# Replacements at the interface between an antibody Fv and an ASCH domain

The Fv covered a short helix and the loop following it on an ASCH domain-containing protein from the Parcubacteria group, and reached onto neighbouring strands. This surface offered hydrophobic side chains, accessible backbone and a few polar and acidic groups.

Target sequence: MKTLKFAHQFVPLIVSGEKTSTWRLFDDKNLKEGDELLLVDKETDENFAKAEIVSMKEKKLAEIEGADYEGHEMYKNKEKMYEALRGYYGKEAGPDTTVKIIKFRLFSK

Starting Fv: VH: EVQLVESGGGLIQPGGSLRLSCAASGLLVSEKGLSWVRQAPGKGLEWVSVILLDDRIYYADSVKGRFTISRDNSKNTLYLQMNSLRAEDTAVYYCARFAKGKSSWGQGTLVTVSS VL: DIQMTQSPSSLSASVGDRVTITCQASQDISNSLNWYQQKPGKAPKLLIYDADSLQTGVPSRFSGSGSGTDFTFTISSLQPEDIATYYCQQIYSIEVTFGQGTRLEIK

A model of the two together, with the target as the first chain:
Amino acid sequence: MKTLKFAHQFVPLIVSGEKTSTWRLFDDKNLKEGDELLLVDKETDENFAKAEIVSMKEKKLAEIEGADYEGHEMYKNKEKMYEALRGYYGKEAGPDTTVKIIKFRLFSK
Amino acid sequence: EVQLVESGGGLIQPGGSLRLSCAASGLLVSEKGLSWVRQAPGKGLEWVSVILLDDRIYYADSVKGRFTISRDNSKNTLYLQMNSLRAEDTAVYYCARFAKGKSSWGQGTLVTVSS
Amino acid sequence: DIQMTQSPSSLSASVGDRVTITCQASQDISNSLNWYQQKPGKAPKLLIYDADSLQTGVPSRFSGSGSGTDFTFTISSLQPEDIATYYCQQIYSIEVTFGQGTRLEIK
């Protein structure tokens, strides 16, 4: 079971079904469709849910379009997207960076 | 388009019980966390309860032990069972969905708890 | 729980005035803050999400700013139809909370 960490502000959105997608740059976990996930609050290190990857695709950040935002937080424009992602990943993030667009489903009780 | 329609409000005496319903369309209650929020006459908004998509439930301290949130996936309906009602429970009750940029509210149903 | 302290509780302004409402969180909530407009007898209407993002269909005279604990909502040029009560809301925690509200009137 692979572990994914999320900023605390996303925890309520994930457990309420409002956030069903995560974008990952520089994937060091080799995330693939069908992987089982343990979801961890980055701030508290607490496990808050379990999930399954239901789809994954790769695009360059410059190629992100409307449909890629399904279940994911919106950015005002590409410049704001790059700014936000550089905050997470450093100055390397830019238009030519590959992103994994991962959709996941929480396990039902 | 998401629509949330509350019903079941009315006049009840203190100590009584009432069940509120929230019929949903444009979303599935099995796939989204849904909340109850109330507003006493002339007062602000107060969160009451939420049921999450994995069935975890949270309540405001003011209603714990008296109110029970639930849902019926086959009817696509959220419920709030209110027991041991008090005068301070008098409010318009909304069912609501909270998301970044996707806030949905019903029209509200009035509950009046009065002798 | 996260307490939201909203100021002022009421204010009165003229058409065309700049109006500012503030909201302070009891802890860092990042940008997980919404602003709502509520008119009498109606459910709240979302105006601003993520502290500074304008909801689709909301006039550009409405804006928000801030992050962490201190947030500001601004109407750049007050219009007659802006008479309402305004609320901030944090969605940083599962147990969401609202500010006490600001009742806005036109002189």

All structures and binding changes here were computed by a predictive model, not measured. HC and LC mark the binder's heavy and light chains, unprefixed residues belong to the target, and numbering is sequential along each chain.

In the starting design, the first lead, HC Leu53, HC Gly33 and HC Lys32 hydrogen-bonded to the backbone of Val15, Ser16 and Gly17 respectively, while HC Arg97 formed a salt bridge with Glu18. The light chain covered the beginning of the helix, around His8, Gln9 and Pro12.

## HC Leu52Met + HC Lys100Gln + LC Ser93Val

With these three replacements, the binder ended up with about the same predicted binding as before. HC Met52 kept the packing against Val15 and added Ser16, whereas HC Gln100 gave up the lysine's packing on Phe10 and Leu13. LC Val93 remained peripheral, and LC Ser32 lost its hydrogen bond to Gln9. Gains and losses may have cancelled, and the starting design remained the current lead.

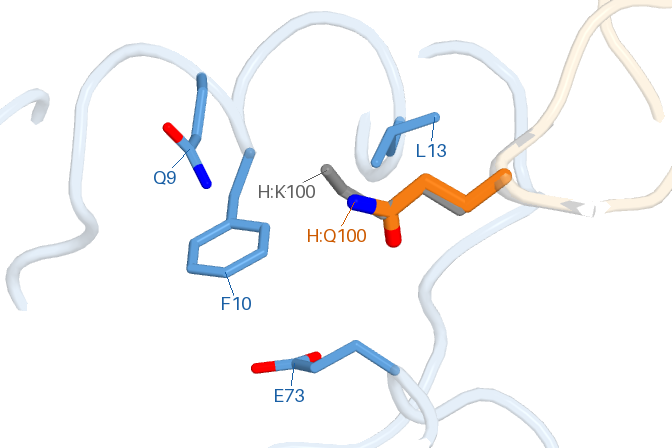
HC Lys100Gln near Gln9, Phe10, Leu13 and Glu73, with the old side chain gray, the new one orange and target residues blue. In every panel, a dashed line is a polar contact in that particular model; the discussion ignores those that don't recur across predictions.

## HC Gly33Phe + HC Leu53Thr + HC Arg56Ser

This combination seemed to diminish predicted affinity sharply. The original residues all hydrogen-bonded to target backbone, HC Arg56 at Phe48, and the variant could not be placed reliably. A phenyl ring may have obstructed the glycine's close approach to Ser16, although the other replacements could also have been responsible.

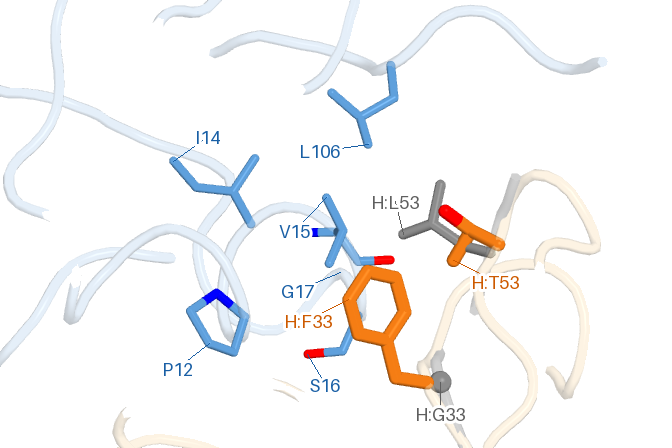
HC Leu53Thr + HC Gly33Phe, overlaid on the earlier pose beside Val15, Ser16, Gly17 and Leu106.

## HC Leu52Trp

Modelling HC Leu52Trp suggested far poorer binding to the target. The leucine had rested against Val15, and with tryptophan no dependable complex emerged. Since nothing else changed, I inferred that the rigid indole was too large for the space beside the helix.

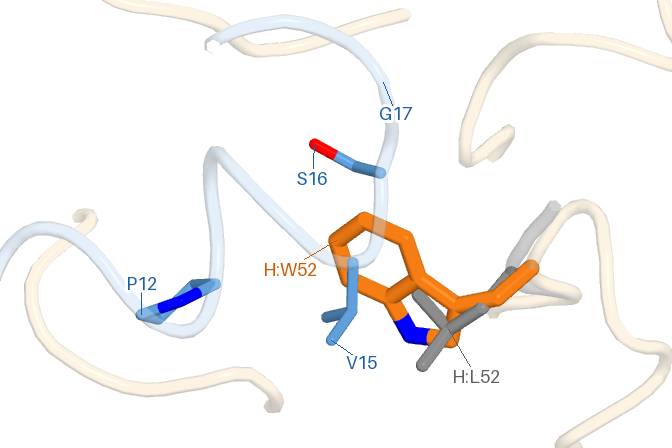
HC Leu52Trp, overlaid on the earlier pose beside Pro12, Val15, Ser16 and Gly17.

## HC Leu52Glu + LC Ser32Glu + LC Ile94Ala

Together, these replacements appeared to hurt predicted binding badly. HC Leu52 and LC Ile94 had shared Val15, and LC Ser32 had hydrogen-bonded to Gln9. The new arrangement was uncertain, but putting a carboxylate against valine while trimming its other hydrophobic partner would plausibly be costly.

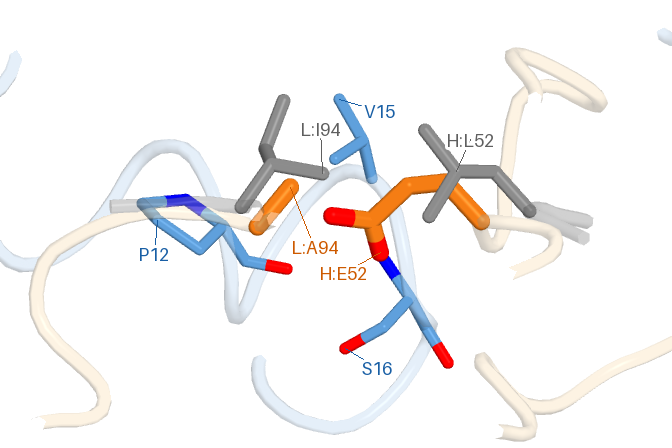
LC Ile94Ala + HC Leu52Glu, superposed on the earlier pose near Pro12, Val15 and Ser16.

## HC Leu52Val + LC Tyr92Leu + LC Ser93Leu

As a result of these three replacements, computed affinity decreased steeply, and the design had no well-defined placement. LC Tyr92 had lain against His8 and Gln9 and hydrogen-bonded to Glu43. Leucine cannot make that bond, though its effect could not be separated from the shorter side chain at HC 52 or the added bulk at LC 93.

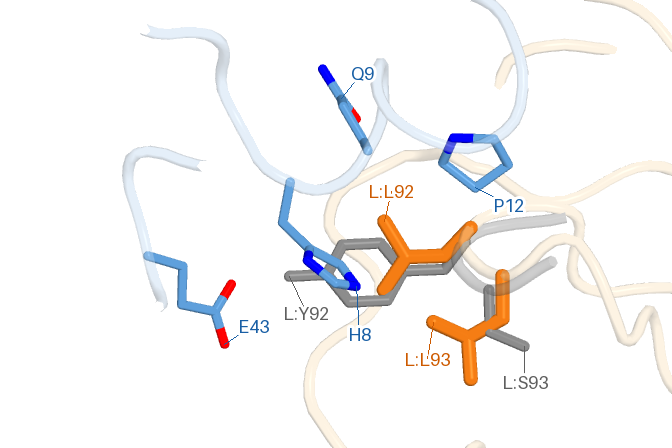
LC Tyr92Leu + LC Ser93Leu, superposed on the earlier pose near His8, Gln9, Pro12 and Glu43.

## HC Leu52Ala + HC Leu53Tyr + HC Arg97Thr + HC Ala99Val

With this set, the Fv ended up binding far worse in the prediction. The leucines had covered Val15, while HC Arg97 and HC Ala99 had pressed against Glu18. No trustworthy geometry was obtained. Threonine cannot replace the arginine's salt bridge, which was one possible cause among several.

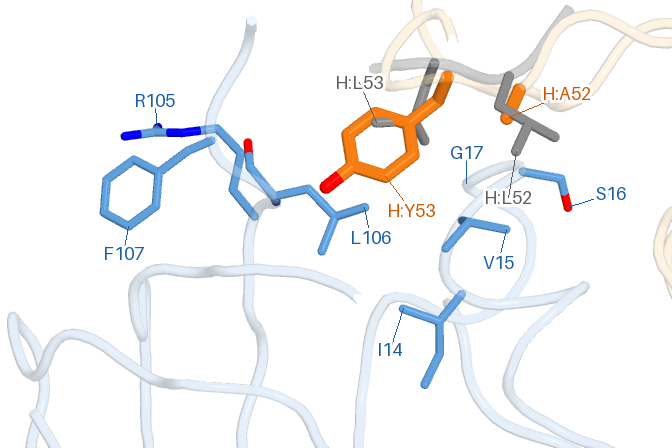
HC Leu53Tyr + HC Leu52Ala, laid onto the earlier pose near Val15, Ser16, Leu106 and Phe107.

## LC Tyr92Thr

LC Tyr92Thr seemed to diminish modelled affinity greatly, leaving the Fv's position unresolved. Threonine retained a hydroxyl, but probably lacked both the reach to engage Glu43 and the broad face that tyrosine had presented to His8 and Gln9.

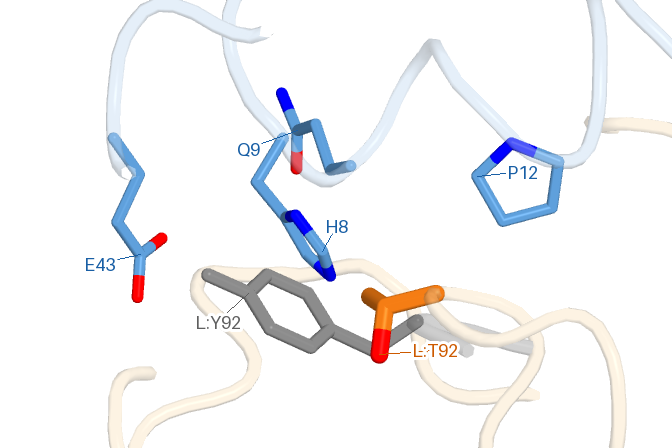
LC Tyr92Thr, laid onto the earlier pose beside His8, Gln9, Pro12 and Glu43.

## HC Lys32His + HC Gly33Gln + HC Ala99His + LC Ile94Tyr

Modelling these four replacements suggested much poorer binding. The old residues had followed the target from Pro12 to Glu18, and the new ones could not be located with confidence. Extra bulk at several close contacts may have held the Fv away from the backbone of Ser16 and Gly17.

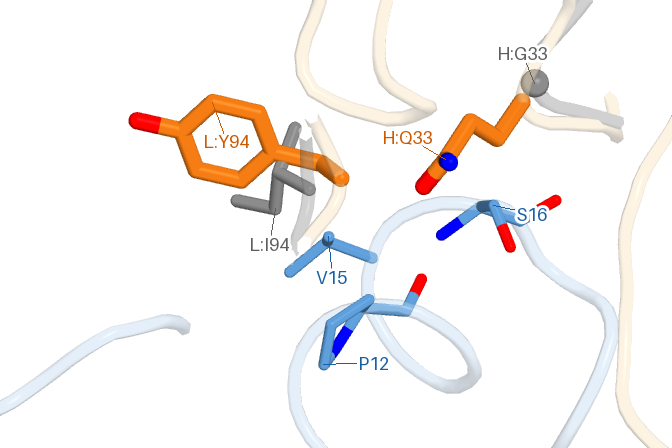
LC Ile94Tyr + HC Gly33Gln, overlaid on the earlier pose near Pro12, Val15 and Ser16.

## HC Gly33Ser + HC Leu53Tyr + HC Asp55Leu

This trio appeared to hurt predicted binding severely, and gave no reliable structure. HC Asp55 had only brushed Lys109, but HC Gly33 and HC Leu53 had paired their main chains with the target's. Such bonds require close approach, which the larger side chains may have prevented.

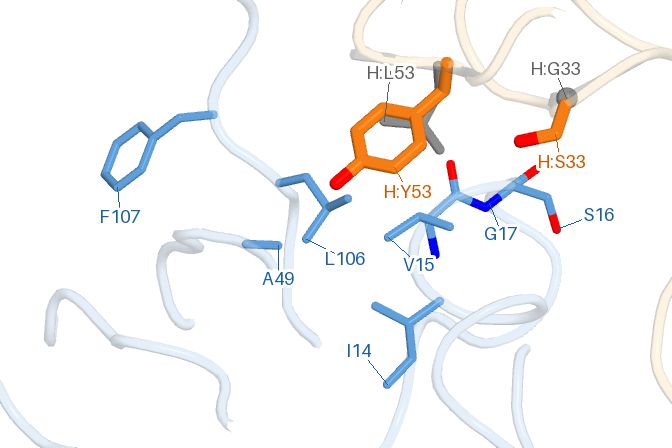
HC Leu53Tyr + HC Gly33Ser, overlaid on the earlier pose near Val15, Ser16, Gly17 and Leu106.

## HC Leu52Tyr

As a result of HC Leu52Tyr, predicted affinity fell a long way. The tyrosine packed against Ser16 as well as Val15, but LC Ile94 lost its own packing on Val15. As with tryptophan, a large ring seemed to crowd this spot, where the two chains met over the helix.

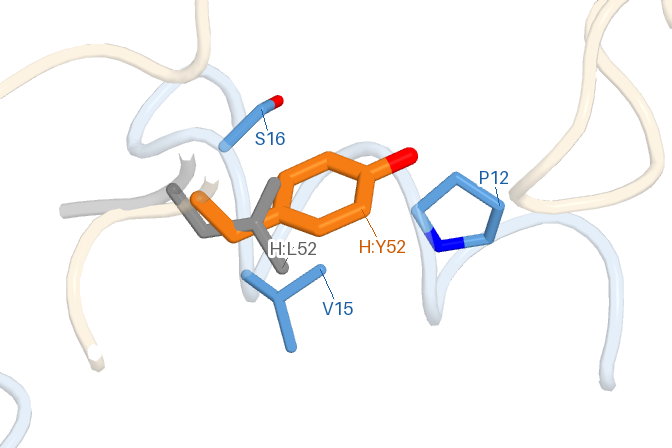
HC Leu52Tyr beside Pro12, Val15 and Ser16.

## HC Glu31Asp + HC Leu52Ile + LC Ser32Pro + LC Ile91Met

With these four replacements, the binder ended up with much weaker computed binding. Contacts at HC 31, HC 52 and LC 91 hardly changed, but LC Pro32 could not keep the serine's hydrogen bond to Gln9. The Fv also shifted, and HC Arg97 no longer packed against Glu18. The movement may have mattered more, since the first design had lost the same hydrogen bond without a net penalty.

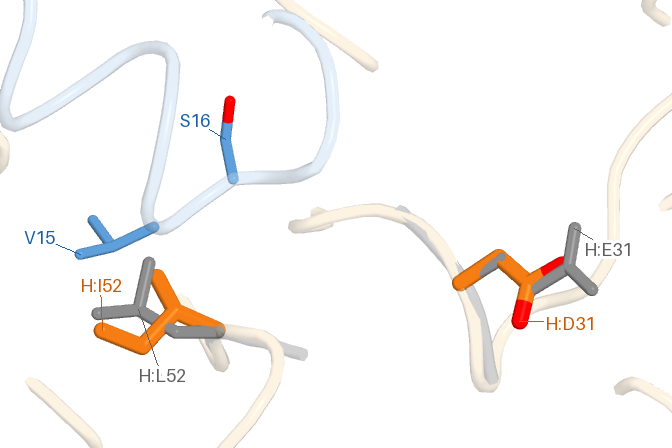
HC Leu52Ile + HC Glu31Asp beside Val15 and Ser16.

## LC Tyr92His

LC Tyr92His seemed to diminish predicted affinity drastically, and no convincing complex formed. An aromatic ring alone was evidently insufficient. Being shorter, histidine probably could not both cover His8 and Gln9 and reach Glu43 as tyrosine had.

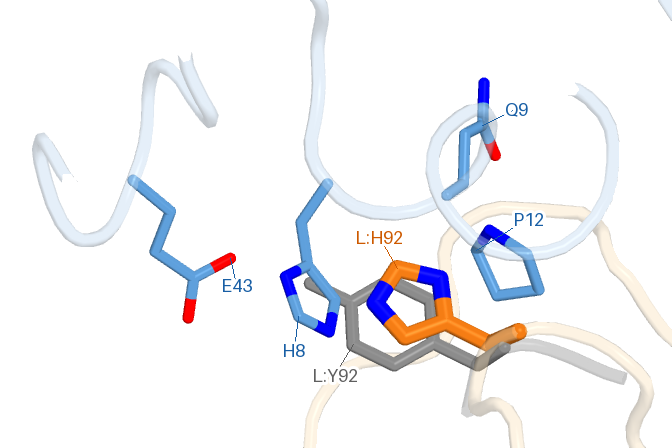
LC Tyr92His, superposed on the earlier pose beside His8, Gln9, Pro12 and Glu43.

## HC Phe98Trp

Modelling HC Phe98Trp suggested better binding to the target, and this design became the current lead. Both rings only grazed Leu13 and Glu18, so direct contacts did not explain the gain. Elsewhere, HC Lys32 gained packing on Glu18 and HC Lys100 a hydrogen bond to Gln9, while HC Leu53 lost its packing on Val15 and LC Ser30 its bond to Gln9. The indole may have acted by adjusting its neighbours.

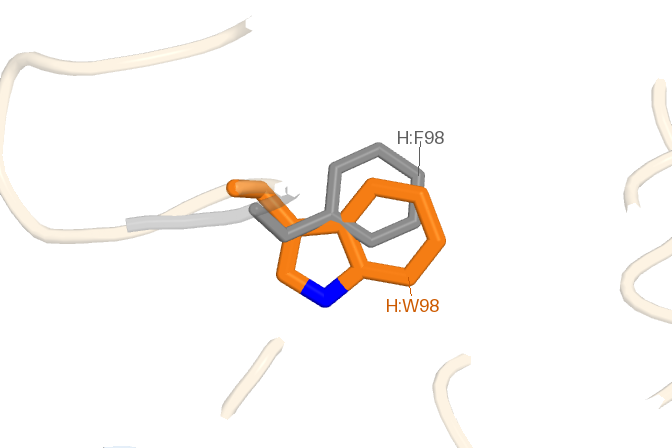
HC Phe98Trp, with no target residue close enough to be drawn.

## HC Lys32Asn + HC Leu52Trp + HC Arg56Gly + HC Arg97Tyr

Relative to the new lead, these replacements appeared to hurt predicted binding heavily, and the binding mode became uncertain. They removed the side chains that had bonded to Gly17, Phe48 and Glu18. They also brought back HC Trp52, which had already been damaging alone.

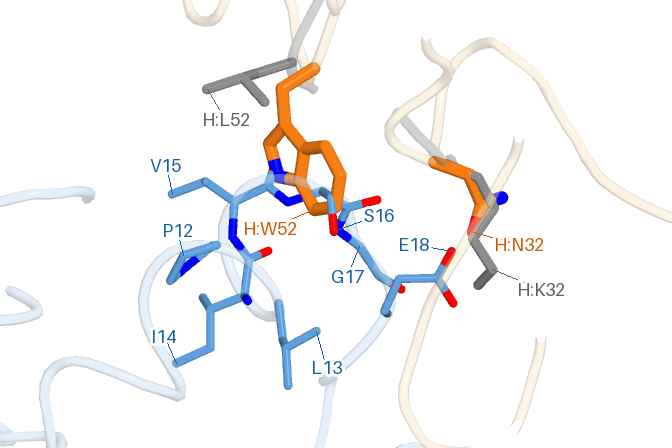
HC Leu52Trp + HC Lys32Asn, laid onto the earlier pose along Pro12 to Glu18.

## HC Gly33Arg + HC Asp54Tyr + HC Asp55Trp + LC Ser93Asp

As a result of this combination, computed affinity decreased greatly, and the Fv docked differently. HC Arg33 engaged Glu46 and Asn47 in place of the glycine's bond to Ser16, and LC Asp93 paired with Lys50. HC Tyr54 lay on Val11, Pro12 and Val15, while HC Trp55 found no consistent partner. The new salt bridges apparently did not compensate for leaving the original arrangement.

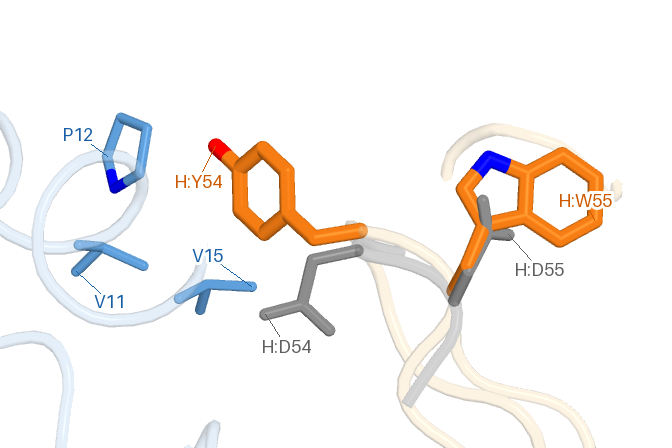
HC Asp54Tyr + HC Asp55Trp with Val11, Pro12 and Val15, the old binder laid onto the new pose.

## HC Leu52Gly + LC Ser32Ala + LC Ile94Val

With these three truncations, the binder ended up far worse in predicted binding. HC Gly52 only skimmed Val15, LC Val94 kept Pro12 but released Val15, and LC Ala32 could not hydrogen-bond to Gln9. HC Arg56 settled onto Val15 and lost its bond to Phe48, while HC Lys32 stopped packing on Glu18. Withdrawing two side chains from Val15 at once may have left it poorly enclosed.

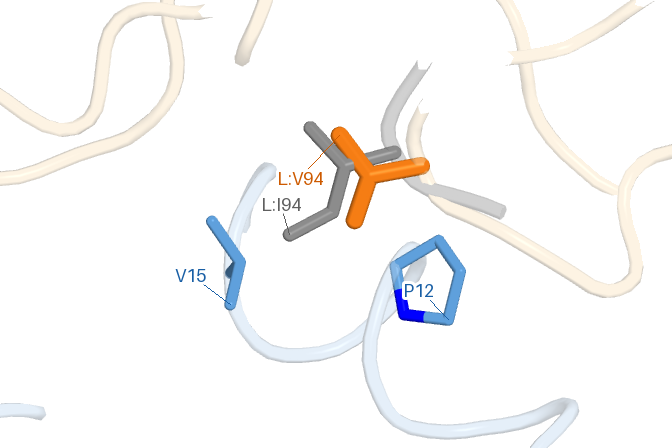
LC Ile94Val beside Pro12 and Val15.

## HC Asp54Leu + HC Lys100Leu + LC Ile91Leu

The three leucines seemed to enhance predicted affinity, and this design, still carrying HC Trp98, became the current lead. Where the aspartate had scarcely reached the target, HC Leu54 packed against Leu106, Phe107 and Ser108. HC Leu100 gave up the lysine's contacts with Gln9 and Phe10, kept Leu13, and added Glu18 and the loop from Gly71 to Glu73. LC Leu91 stayed marginal, near Pro12.

HC Leu53 regained its packing on Val15, HC Lys32 lost its packing on Glu18, and LC Ser30 took over from LC Ser32 in bonding to Gln9. Broader nonpolar packing on either side of the helix was the likeliest explanation, although no replacement was tested alone.

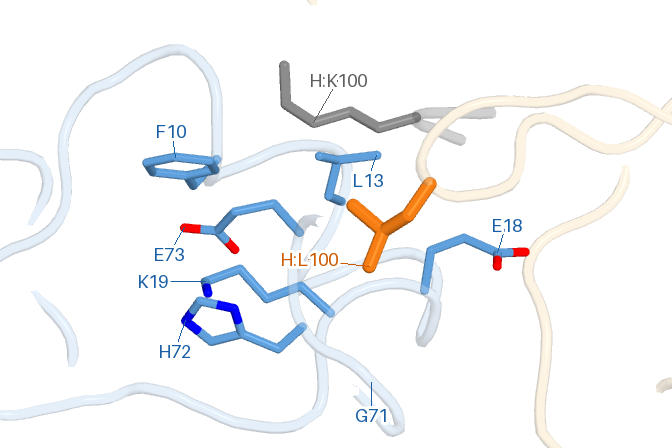
HC Lys100Leu among Phe10, Leu13, Glu18, Lys19, Gly71, His72 and Glu73.

## HC Leu52Ala + HC Trp98Phe + HC Lys102Asn + LC Glu95Arg

Modelling these four replacements suggested better binding, and all were carried forward. HC Ala52 still packed on Val15, though no longer on Ser16, and LC Ile94 lost its packing on Val15. The restored HC Phe98 touched Leu13 and Glu18 as lightly as tryptophan had, and neither HC 102 nor LC 95 made lasting target contact before or after.

The contacts did not account for the improvement. They did show that alanine could serve at HC 52 in this background, so its earlier poor showing may have come from the accompanying replacements.

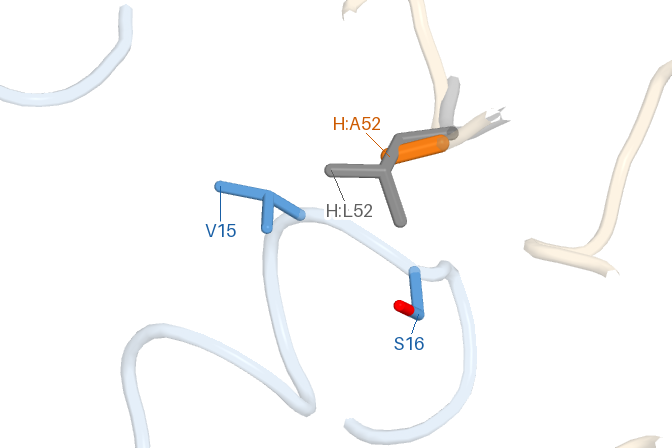
HC Leu52Ala beside Val15 and Ser16.

## The resulting Fv and what the target favored

That last design was the best overall, with far better predicted binding than the start. It carried HC Leu52Ala + HC Asp54Leu + HC Lys100Leu + HC Lys102Asn + LC Ile91Leu + LC Glu95Arg, with HC 98 back to phenylalanine.

Final Fv: VH: EVQLVESGGGLIQPGGSLRLSCAASGLLVSEKGLSWVRQAPGKGLEWVSVIALLDRIYYADSVKGRFTISRDNSKNTLYLQMNSLRAEDTAVYYCARFALGNSSWGQGTLVTVSS VL: DIQMTQSPSSLSASVGDRVTITCQASQDISNSLNWYQQKPGKAPKLLIYDADSLQTGVPSRFSGSGSGTDFTFTISSLQPEDIATYYCQQLYSIRVTFGQGTRLEIK

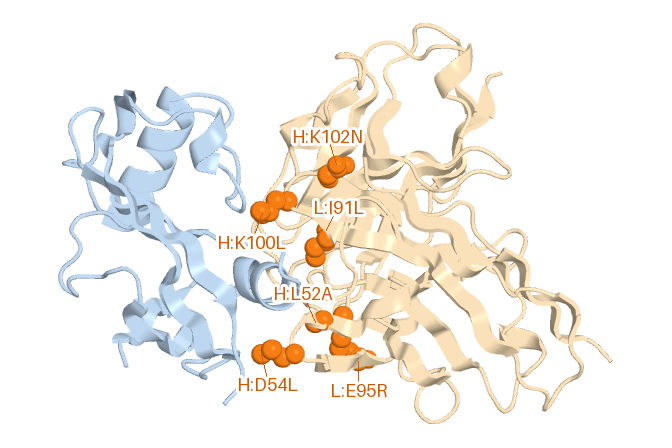
The whole final complex, with the target pale blue, the binder pale orange and side chains that differ from the start as orange spheres.

The predictions favored a binder that closely followed the target backbone from Val15 to Gly17, using HC Leu53, HC Gly33 and HC Lys32. Long basic side chains flanked this core, with HC Arg97 pairing with Glu18 beside a small HC Ala99, and HC Arg56 reaching the backbone of Phe48. These positions were only changed in groups, so their individual importance remained an inference.

At the beginning of the helix, the predictions favored tyrosine at LC 92, where neither threonine nor histidine could substitute. Small polar residues, LC Ser30 and LC Asn31, hydrogen-bonded to Gln9, and the aliphatic LC Ile94 covered Pro12. Against Val15, HC 52 accommodated alanine, leucine or methionine in the backgrounds where each was tolerated. Leucines at HC 54 and HC 100, introduced together with LC Leu91, extended the packing toward Phe107 and the Gly71 to Glu73 loop.

The clearest things to avoid in these models were a large aromatic ring at HC 52 and the loss of LC Tyr92. Combinations that gave HC 33 a side chain, replaced HC Leu53 or removed the salt bridge to Glu18 were also consistently disfavored.